Engineer: The target is the putative pre-16S rRNA nuclease from unclassified Ferrovum: MPEGTLLAFDYGLRFTGIAIGELALRTARPLETIETKNYSECLNLANMIVREWDPVLLVVGLPLDKEGNEQPLTEACRQFARDLESLTSIKSVLIDERYTSLEADLRMKERGLKVKDRMLTQHAEAAAIILQSYMESDVHE

The starting antibody Fv, numbered sequentially along each chain, is: VH: EVQLQQSGAELVRAGSSVKMSCKASGYTKTSLEFNWVKQRPGQGLEWIGYISTRKGRAKYNEKFKGKTTLTVDKSSSTAYMQLRSLTSEDSAVYFCARPLDEFDGLALAYWGQGTTLTVSS VL: DISMTQGTSSLSARLGDRVTISCRASQDIKDFLNWYQQKPDGTVSLLIYYASSLHSGVPSRFSGSGSGTDYSLTISTLEQEDIATYFCQQYFKMPETFGGGTKLEIK

Predicted starting complex, target first:
């Protein structure tokens, strides 16, 4: 049974990117992108994916501008994290996306994604960057 | 179509343990989730917990965590529930139930016939 | 835990009547609510999921409505086979919890 499986979410109103990682390996990879018409459908599908992988922690990206001010999606992401924690009983943490490493993003793109494939997978790649940033930071437990 | 067949009625003495089963058949996903629900005579339904064949890890309603153990055998698509330290409060019908697919969310679309447990003193 | 209250434990109606069964949650459950039917022989079936979505094969006389904390199951035209006990269930927060049930009988 794997230990330290993490799932990360790049929540959006239409598309939500999902990534998976293993804490012991400190590596993240894109898992999938879900397309949903509304918030509740997104929570339903996210909950089913969480139950499938049984992670020990959920990581949700928190969009802020450079000055730390809220953006239109900021509160929606907070609400998504709280509700997903309620549905799954798995702790969720928010990761400030302002401090995501640009080098981590470039390495993800260089791992073989072509321009057309990036259009199909970009949300899951964003979630992978969020998760990689979390696993490389000193704030995780 | 998916069917859930539960083991037969049990009559057991207080203080002992019992283990009941729920076997899934029909076309299903490769990963199976089994939920368990208790119903005492003339009363409502109470969710006990679930277990999935993917990792074999159970999640419990806290009320039942010390009372129950959920296990699963992936190769036979069979889930098991063990109840220990039985008292008259454990006399009930126990259902297993499973969700359908992504579009039904986690709604319990398939229900077994129930296993009646009677605990005698 | 989120408690689910069905205000009526027993309800009698005539064939052909419109019947409404209520369910109230102790907090907002964001439409994560299901309705189940338990026949007198003990058989349990899913009727409605996600507050208002009709499960495949369930007659169209059944419908669900509501939001937030207040939800309802409606049978537009009561039939003999609808003699059963009806349970709501929330699954927004673990542990998932059921209402106490409403037993429906025909006068």
């Amino acid at each position: 049974m794997p230990e330290g499986t993490l799932l990360a979410f790049d929540y959006g109103l239409r598309f939500t990117g999902i990534a998976i990682g293993e804490l012991a390996l400190r590596t993240a990879r894109p898992l999938e992108t879900i397309e949903t018409k509304n918030y509740s459908e997104c929570l339903n599908l996210a909950n089913m994916i969480v139950r499938e992988w049984d992670p020990v922690l959920l990581v949700v990206g928190l969009p802020l501008d450079k000055e730390g001010n809220e953006q239109p999606l900021t509160e929606a992401c907070r609400q998504f994290a709280r509700d997903l924690e309620s549905l799954t009983s798995i702790k969720s943490v928010l990761i400030d996306e302002r401090y995501t490493s640009l080098e981590a993003d470039l390495r993800m793109k260089e791992r073989g994604l072509k321009v057309k494939d990036r259009m199909l997978t970009q949300h899951a790649e964003a979630a992978a960057i969020i998760l990689q940033s979390y696993m490389e930071s000193d704030v995780h437990e | 179509e998916v069917q859930l067949q539960q083991s037969g009625a049990e009559l057991v003495r207080a203080g002992s343990s019992v283990k009941m089963s729920c076997k899934a058949s029909g076309y299903t996903k490769t990963s199976l989730e089994f939920n368990w629900v208790k119903q005492r005579p003339g009363q409502g339904l109470e969710w006990i917990g679930y277990i999935s064949t993917r990792k074999g890890r159970a999640k419990y309603n806290e009320k039942f965590k010390g009372k129950t153990t959920l296990t699963v055998d992936k190769s036979s698509s069979t889930a098991y529930m063990q109840l220990r330290s039985l008292t008259s409060e454990d006399s009930a019908v126990y259902f297993c139930a499973r969700p359908l697919d992504e579009f039904d969310g986690l709604a319990l679309a398939y229900w077994g016939q129930g296993t009646t447990l009677t605990v005698s003193s | 835990d989120i408690s689910m209250t069905q205000g009526t434990s027993s309800l009698s109606a005539r064939l052909g009547d419109r019947v409404t069964i209520s369910c109230r949650a102790s907090q907002d459950i964001k439409d994560f609510l299901n309705w189940y039917q338990q026949k007198p022989d003990g058989t349990v079936s899913l009727l409605i999921y996600y507050a208002s979505s009709l499960h495949s094969g369930v007659p169209s006389r059944f419908s669900g409505s509501g939001s937030g904390t207040d939800y309802s199951l409606t049978i537009s035209t009561l039939e003999q086979e609808d003699i059963a006990t009806y349970f709501c269930q929330q699954y927004f927060k673990m542990p998932e919890t059921f209402g106490g049930g409403t037993k429906l009988e025909i006068k």

Analyst: All structures and binding outcomes here are computed predictions, with no measurements behind them.

Engineer: Where does VH R54F stand against the starting design in predicted binding?

Analyst: Far behind, so the start remains our reference. VH R54 forms a salt bridge with target E52, hydrogen bonds to its backbone, and rests against target E52 and W53. Phenylalanine can make neither polar interaction, which may be why this candidate has no reliable placement on the target.

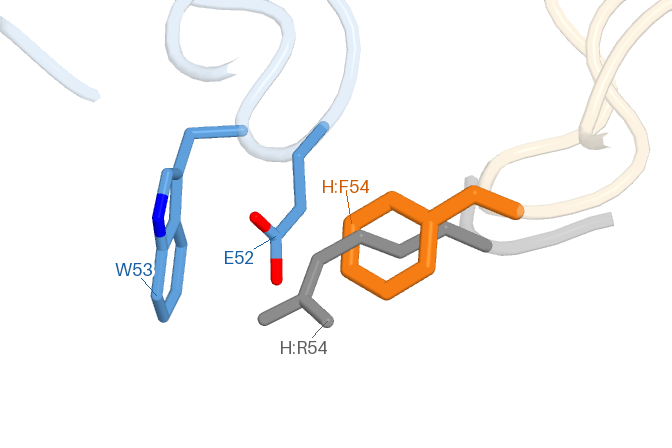
VH R54F beside target E52 and W53, with the old side chain gray, the new one orange and target residues blue. In every panel, a dashed line is a polar contact in that particular model; the discussion ignores those that don't recur across predictions.

Engineer: Would VH Y50D/VL F32M strengthen the modelled grip?

Analyst: No, it is predicted to weaken it, and the reference stays. VH Y50 lies against target R51, and VL F32 against target L43 and L87. The candidate's binding position is uncertain. Losing aromatic surface at both sites could be responsible, but the two effects cannot be separated.

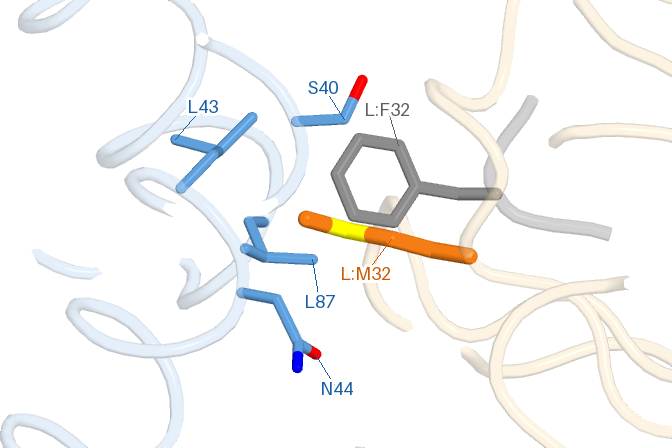
VL F32M with target S40, L43, N44 and L87.

Engineer: Is VH F103R predicted to be a stronger binder than the reference?

Analyst: Yes, stronger in the prediction, and it becomes the reference. In CDR-H3, F103 has no consistent contact with the target, whereas arginine forms a salt bridge with target E41 and leans on target L45. Its long stem and charged tip seem to suit an acid beside a hydrophobic residue.

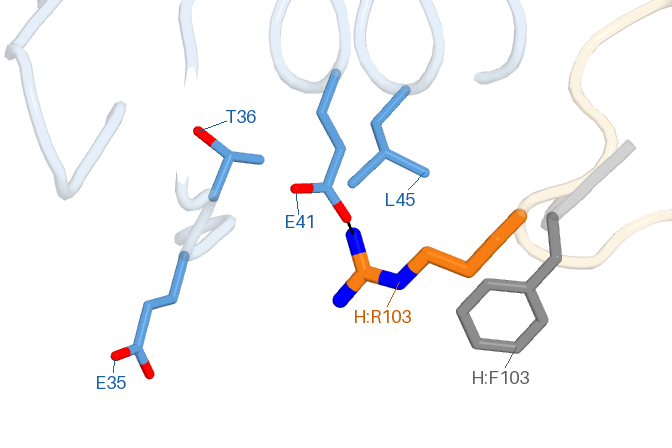
VH F103R with target E35, T36, E41 and L45.

Engineer: How does VH G105R compare in predicted binding?

Analyst: About level with the reference, so it is not kept. Both glycine and arginine only graze target N44 and M48. Meanwhile, VH R103 loses its contact with target L45, and VL Y91 its hydrogen bond to target N44. The extra charge apparently finds no partner.

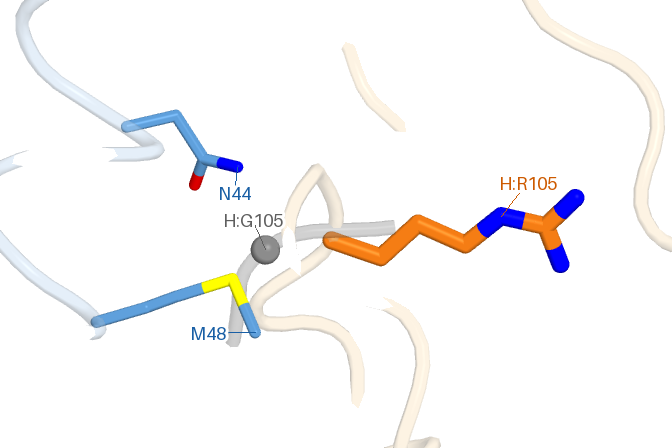
VH G105R with target N44 and M48.

Engineer: Would VH K55F/VL M94G be expected to tighten binding?

Analyst: No, the predicted grip weakens, and both are dropped. In CDR-H2, K55 hydrogen bonds to target T5 and the backbone of target W53, and touches target D54. Phenylalanine instead just lies against target E52 and W53. In CDR-L3, M94 rests on target T88, while glycine merely brushes target S86 and S89. VH K59 gains a salt bridge with target D54, but the lost hydrogen bonds, the lost methionine or both probably outweigh it.

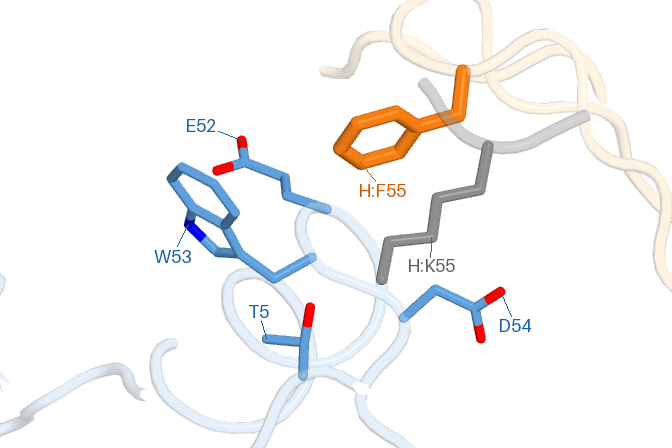
VH K55F with target T5, E52, W53 and D54.

Engineer: Is VH K55Y/R103Y/L106V a stronger binder in the predictions?

Analyst: No, it is predicted to be far weaker, so the reference holds. No dependable complex emerges. The mutations replace the hydrogen-bonding VH K55, remove the charge that pairs with target E41, and shorten VH L106, which sits against target N47 and R51. Any of these could contribute.

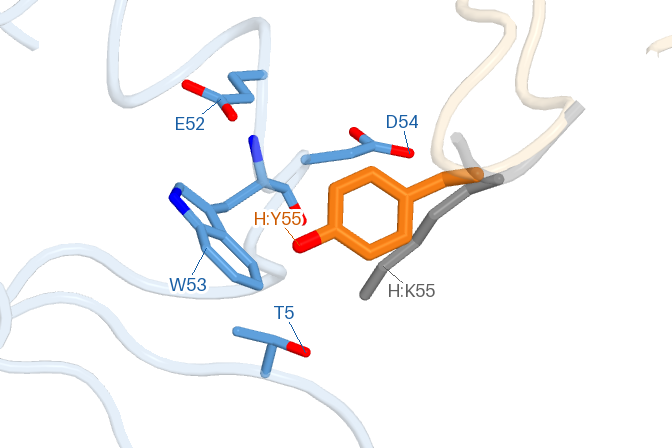
VH K55Y laid onto the earlier design's pose, with target T5, E52, W53 and D54.

Engineer: Where does VH S52D fall in computed binding?

Analyst: Far behind the reference, and it is discarded. This CDR-H2 serine only skims target R51, and the aspartate candidate cannot be placed with confidence. An acid near arginine looks attractive, but target R51 already pairs with VH E33 and VL E96 in the starting design, so another negative charge may crowd the site.

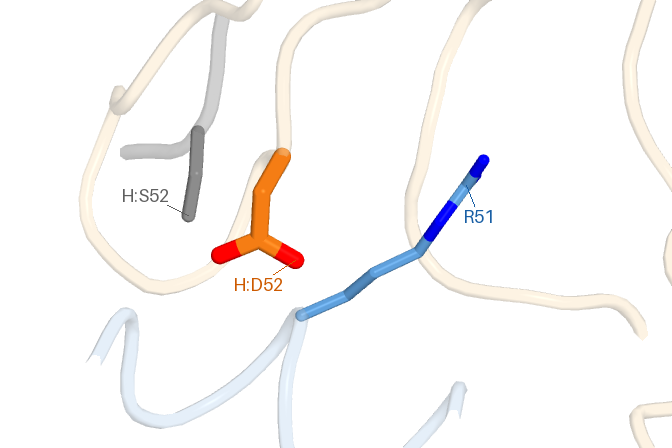
VH S52D with target R51.

Engineer: Would VL F92L improve the predicted hold on the target?

Analyst: No, the modelled hold is much weaker, so phenylalanine stays. From CDR-L3, F92 covers target D83, S86 and L87, while its backbone hydrogen bonds to target S86 and the backbone of target L87. With leucine, there is no trustworthy binding position. Hydrophobicity alone seems insufficient, and the broad, flat ring may help seat the loop.

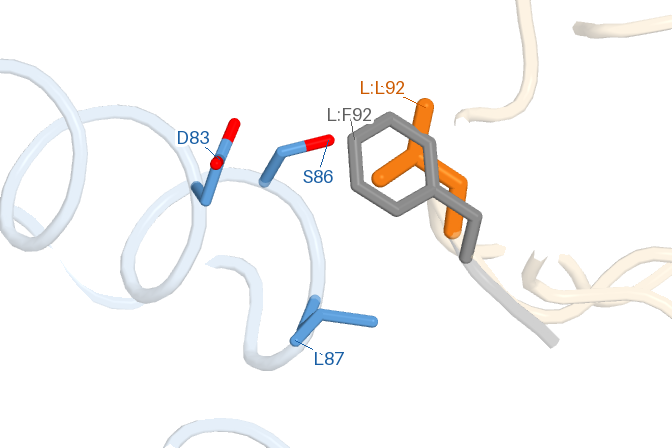
VL F92L with target D83, S86 and L87.

Engineer: Is VH R54V expected to bind more strongly than the reference?

Analyst: No, predicted binding is weaker, and arginine stays. Valine makes no lasting contact, giving up the interactions with target E52 and W53, although VH K59 gains a salt bridge with target D54. Together with VH R54F, this suggests that the position needs both reach and a polar tip.

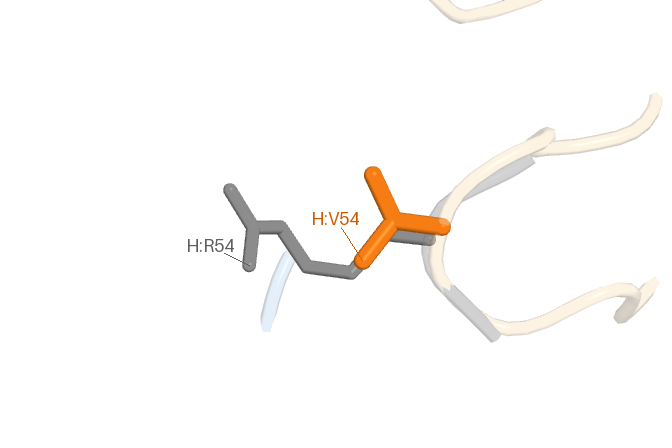
VH R54V, with the old binder laid onto the new pose.

Engineer: Where does VH S31Y/K55R stand in modelled binding?

Analyst: Ahead of the reference, and both mutations carry forward. In CDR-H1, S31 has no stable contact, but tyrosine reaches target M48 and E52. VH R55 keeps lysine's hydrogen bonds, shifts its packing from target D54 to W53, and adds a salt bridge with target E22.

Elsewhere, VH S52 gains a hydrogen bond to the backbone of target E52, VH L106 meets target M48, and VL Y91 meets target L87, while VL K30 and F92 stop resting on target D83. Longer reach plausibly helps, though neither mutation can be credited alone.

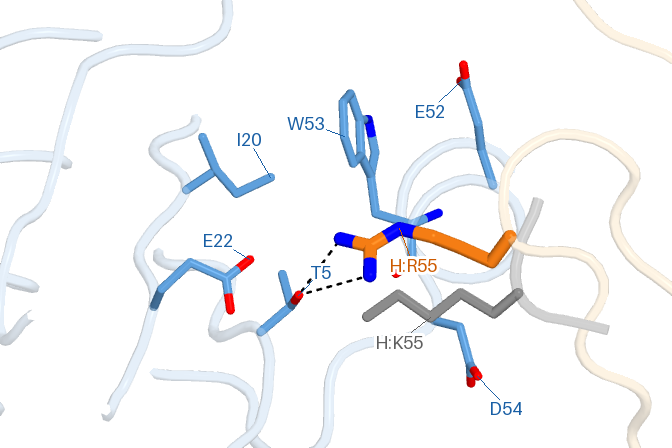
VH K55R with target T5, I20, E22, E52, W53 and D54.

Engineer: Would VH S52Y strengthen the computed grip?

Analyst: No, it is predicted to weaken it greatly, so serine stays. Tyrosine presses against target R51 and E52 but loses serine's hydrogen bond to the backbone of target E52. Since aspartate also fares badly, this position probably needs something small and uncharged.

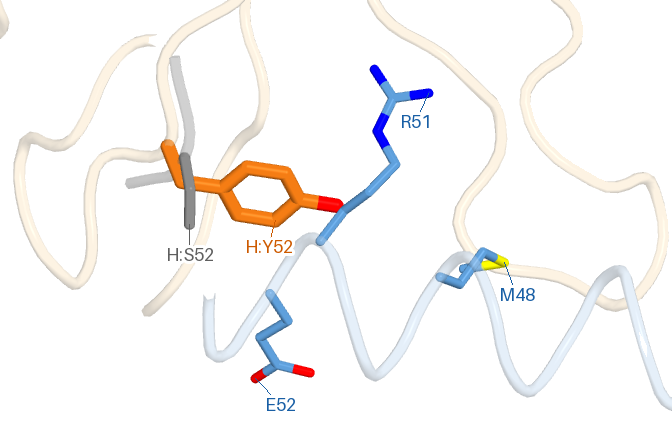
VH S52Y with target M48, R51 and E52.

Engineer: Is VL K93G a stronger predicted binder?

Analyst: No, it is modelled as weaker and is set aside. Lysine and glycine alike scarcely reach target S86, so the local contacts don't explain the result. VH S52 does lose its hydrogen bond to the backbone of target E52. Perhaps glycine loosens CDR-L3 and shifts the overall fit.

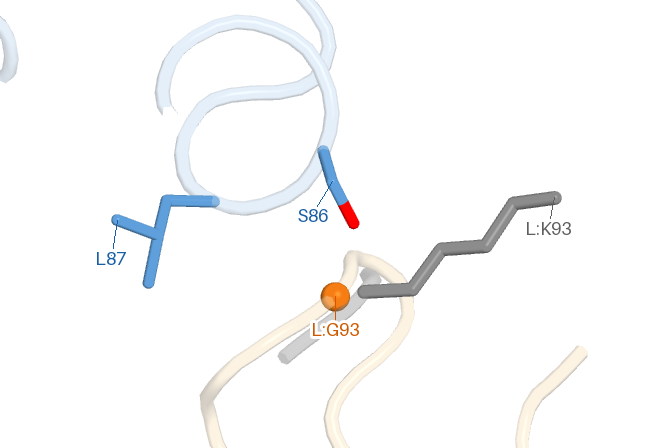
VL K93G with target S86 and L87.

Engineer: How does VH D104S place against the reference in predicted binding?

Analyst: Ahead, making it the new reference. Aspartate has no regular partner on the target, and serine only brushes target N44. However, the backbone of neighbouring VH R103 gains a hydrogen bond to target N44, so the benefit may come from CDR-H3 settling differently.

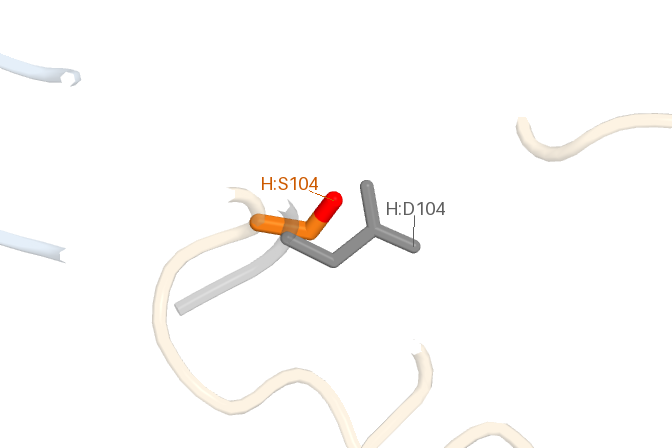
Close-up of VH D104S.

Engineer: Would VH E102S/VH G105S/VL F32H be expected to strengthen the grip?

Analyst: Yes, predicted binding strengthens, and all three join the reference. VH S102 gives up glutamate's packing against target L45 and M48. The faint contact at VH position 105 moves from target N44 to M48. VL H32 lies against target N44, whereas phenylalanine meets target L43 and L87.

In CDR-H2, Y50 gains a hydrogen bond to target R51, and VH R54 trades its salt bridge with target E52 for a hydrogen bond to that residue's backbone, which VH S52 releases. VH R55 gains contact with target D54 but loses its hydrogen bond to the backbone of target W53. A polar ring may suit target N44, and the serines may reshape CDR-H3, but the individual contributions are unresolved.

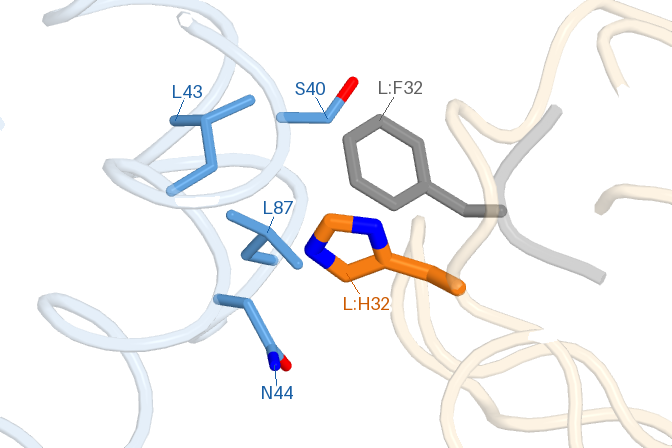
VL F32H with target S40, L43, N44 and L87.

Engineer: Is VH Y31R/VL M94H computed to be a stronger binder?

Analyst: No, about equivalent in the prediction, so the reference stands. VL H94 keeps methionine's backbone hydrogen bond with target S86 and its contacts with target T88 and S89. It also touches target L87 and hydrogen bonds to that residue's backbone and to target S89. But VH R31 hardly reaches target E52, where tyrosine rests, and VH R54 loses its packing there too. The gains and losses may cancel.

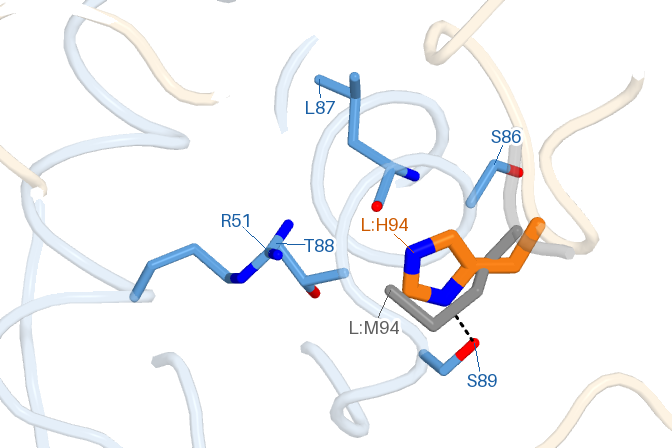
VL M94H with target R51, S86, L87, T88 and S89.

Engineer: Which design is best overall?

Analyst: The one carrying VH S31Y/K55R/E102S/F103R/D104S/G105S and VL F32H. It is predicted to bind far better than the start, with a confidently modelled interface. Its sequence is: VH: EVQLQQSGAELVRAGSSVKMSCKASGYTKTYLEFNWVKQRPGQGLEWIGYISTRRGRAKYNEKFKGKTTLTVDKSSSTAYMQLRSLTSEDSAVYFCARPLDSRSSLALAYWGQGTTLTVSS VL: DISMTQGTSSLSARLGDRVTISCRASQDIKDHLNWYQQKPDGTVSLLIYYASSLHSGVPSRFSGSGSGTDYSLTISTLEQEDIATYFCQQYFKMPETFGGGTKLEIK

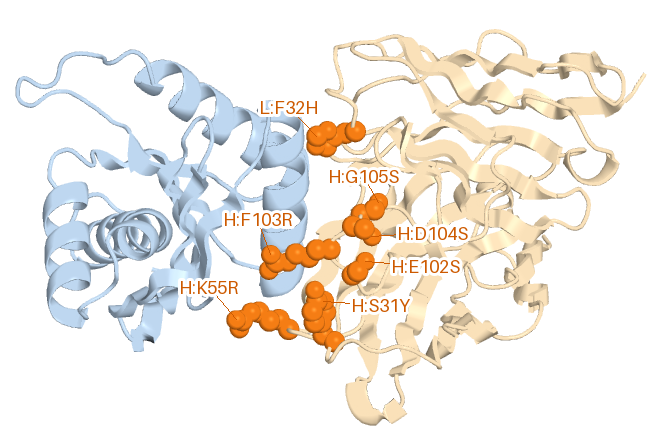
The whole final complex, with the target pale blue, the binder pale orange and side chains that differ from the start as orange spheres.

Engineer: What does this target want from a binder?

Analyst: The predictions favor surrounding target R51 with acids at VH E33 and VL E96, supported by VH Y50 and L106. They also favor long, basic side chains along the target's acidic surface. In the best design, VH R54 engages target E52 and W53, VH R55 reaches target T5 and D54, and VH R57 pairs with target D54. VH R103 now pairs with target E32 and E52 rather than E41.

Aromatic packing comes from VL F92 on target L43, D83 and L87, and from VH Y31 on target E52. Polar rings at VL H32, Y50 and Y91 gather around target N44, while VL M94 covers target T88 and S89. Serine is favored at VH positions 52 and 104.

The predictions argue against hydrophobic replacements for VH R54, bulk or negative charge at VH S52, leucine in place of VL F92, and glycine in place of VL K93. Aromatics at VH position 55 also look unfavorable, though they appear only alongside other mutations.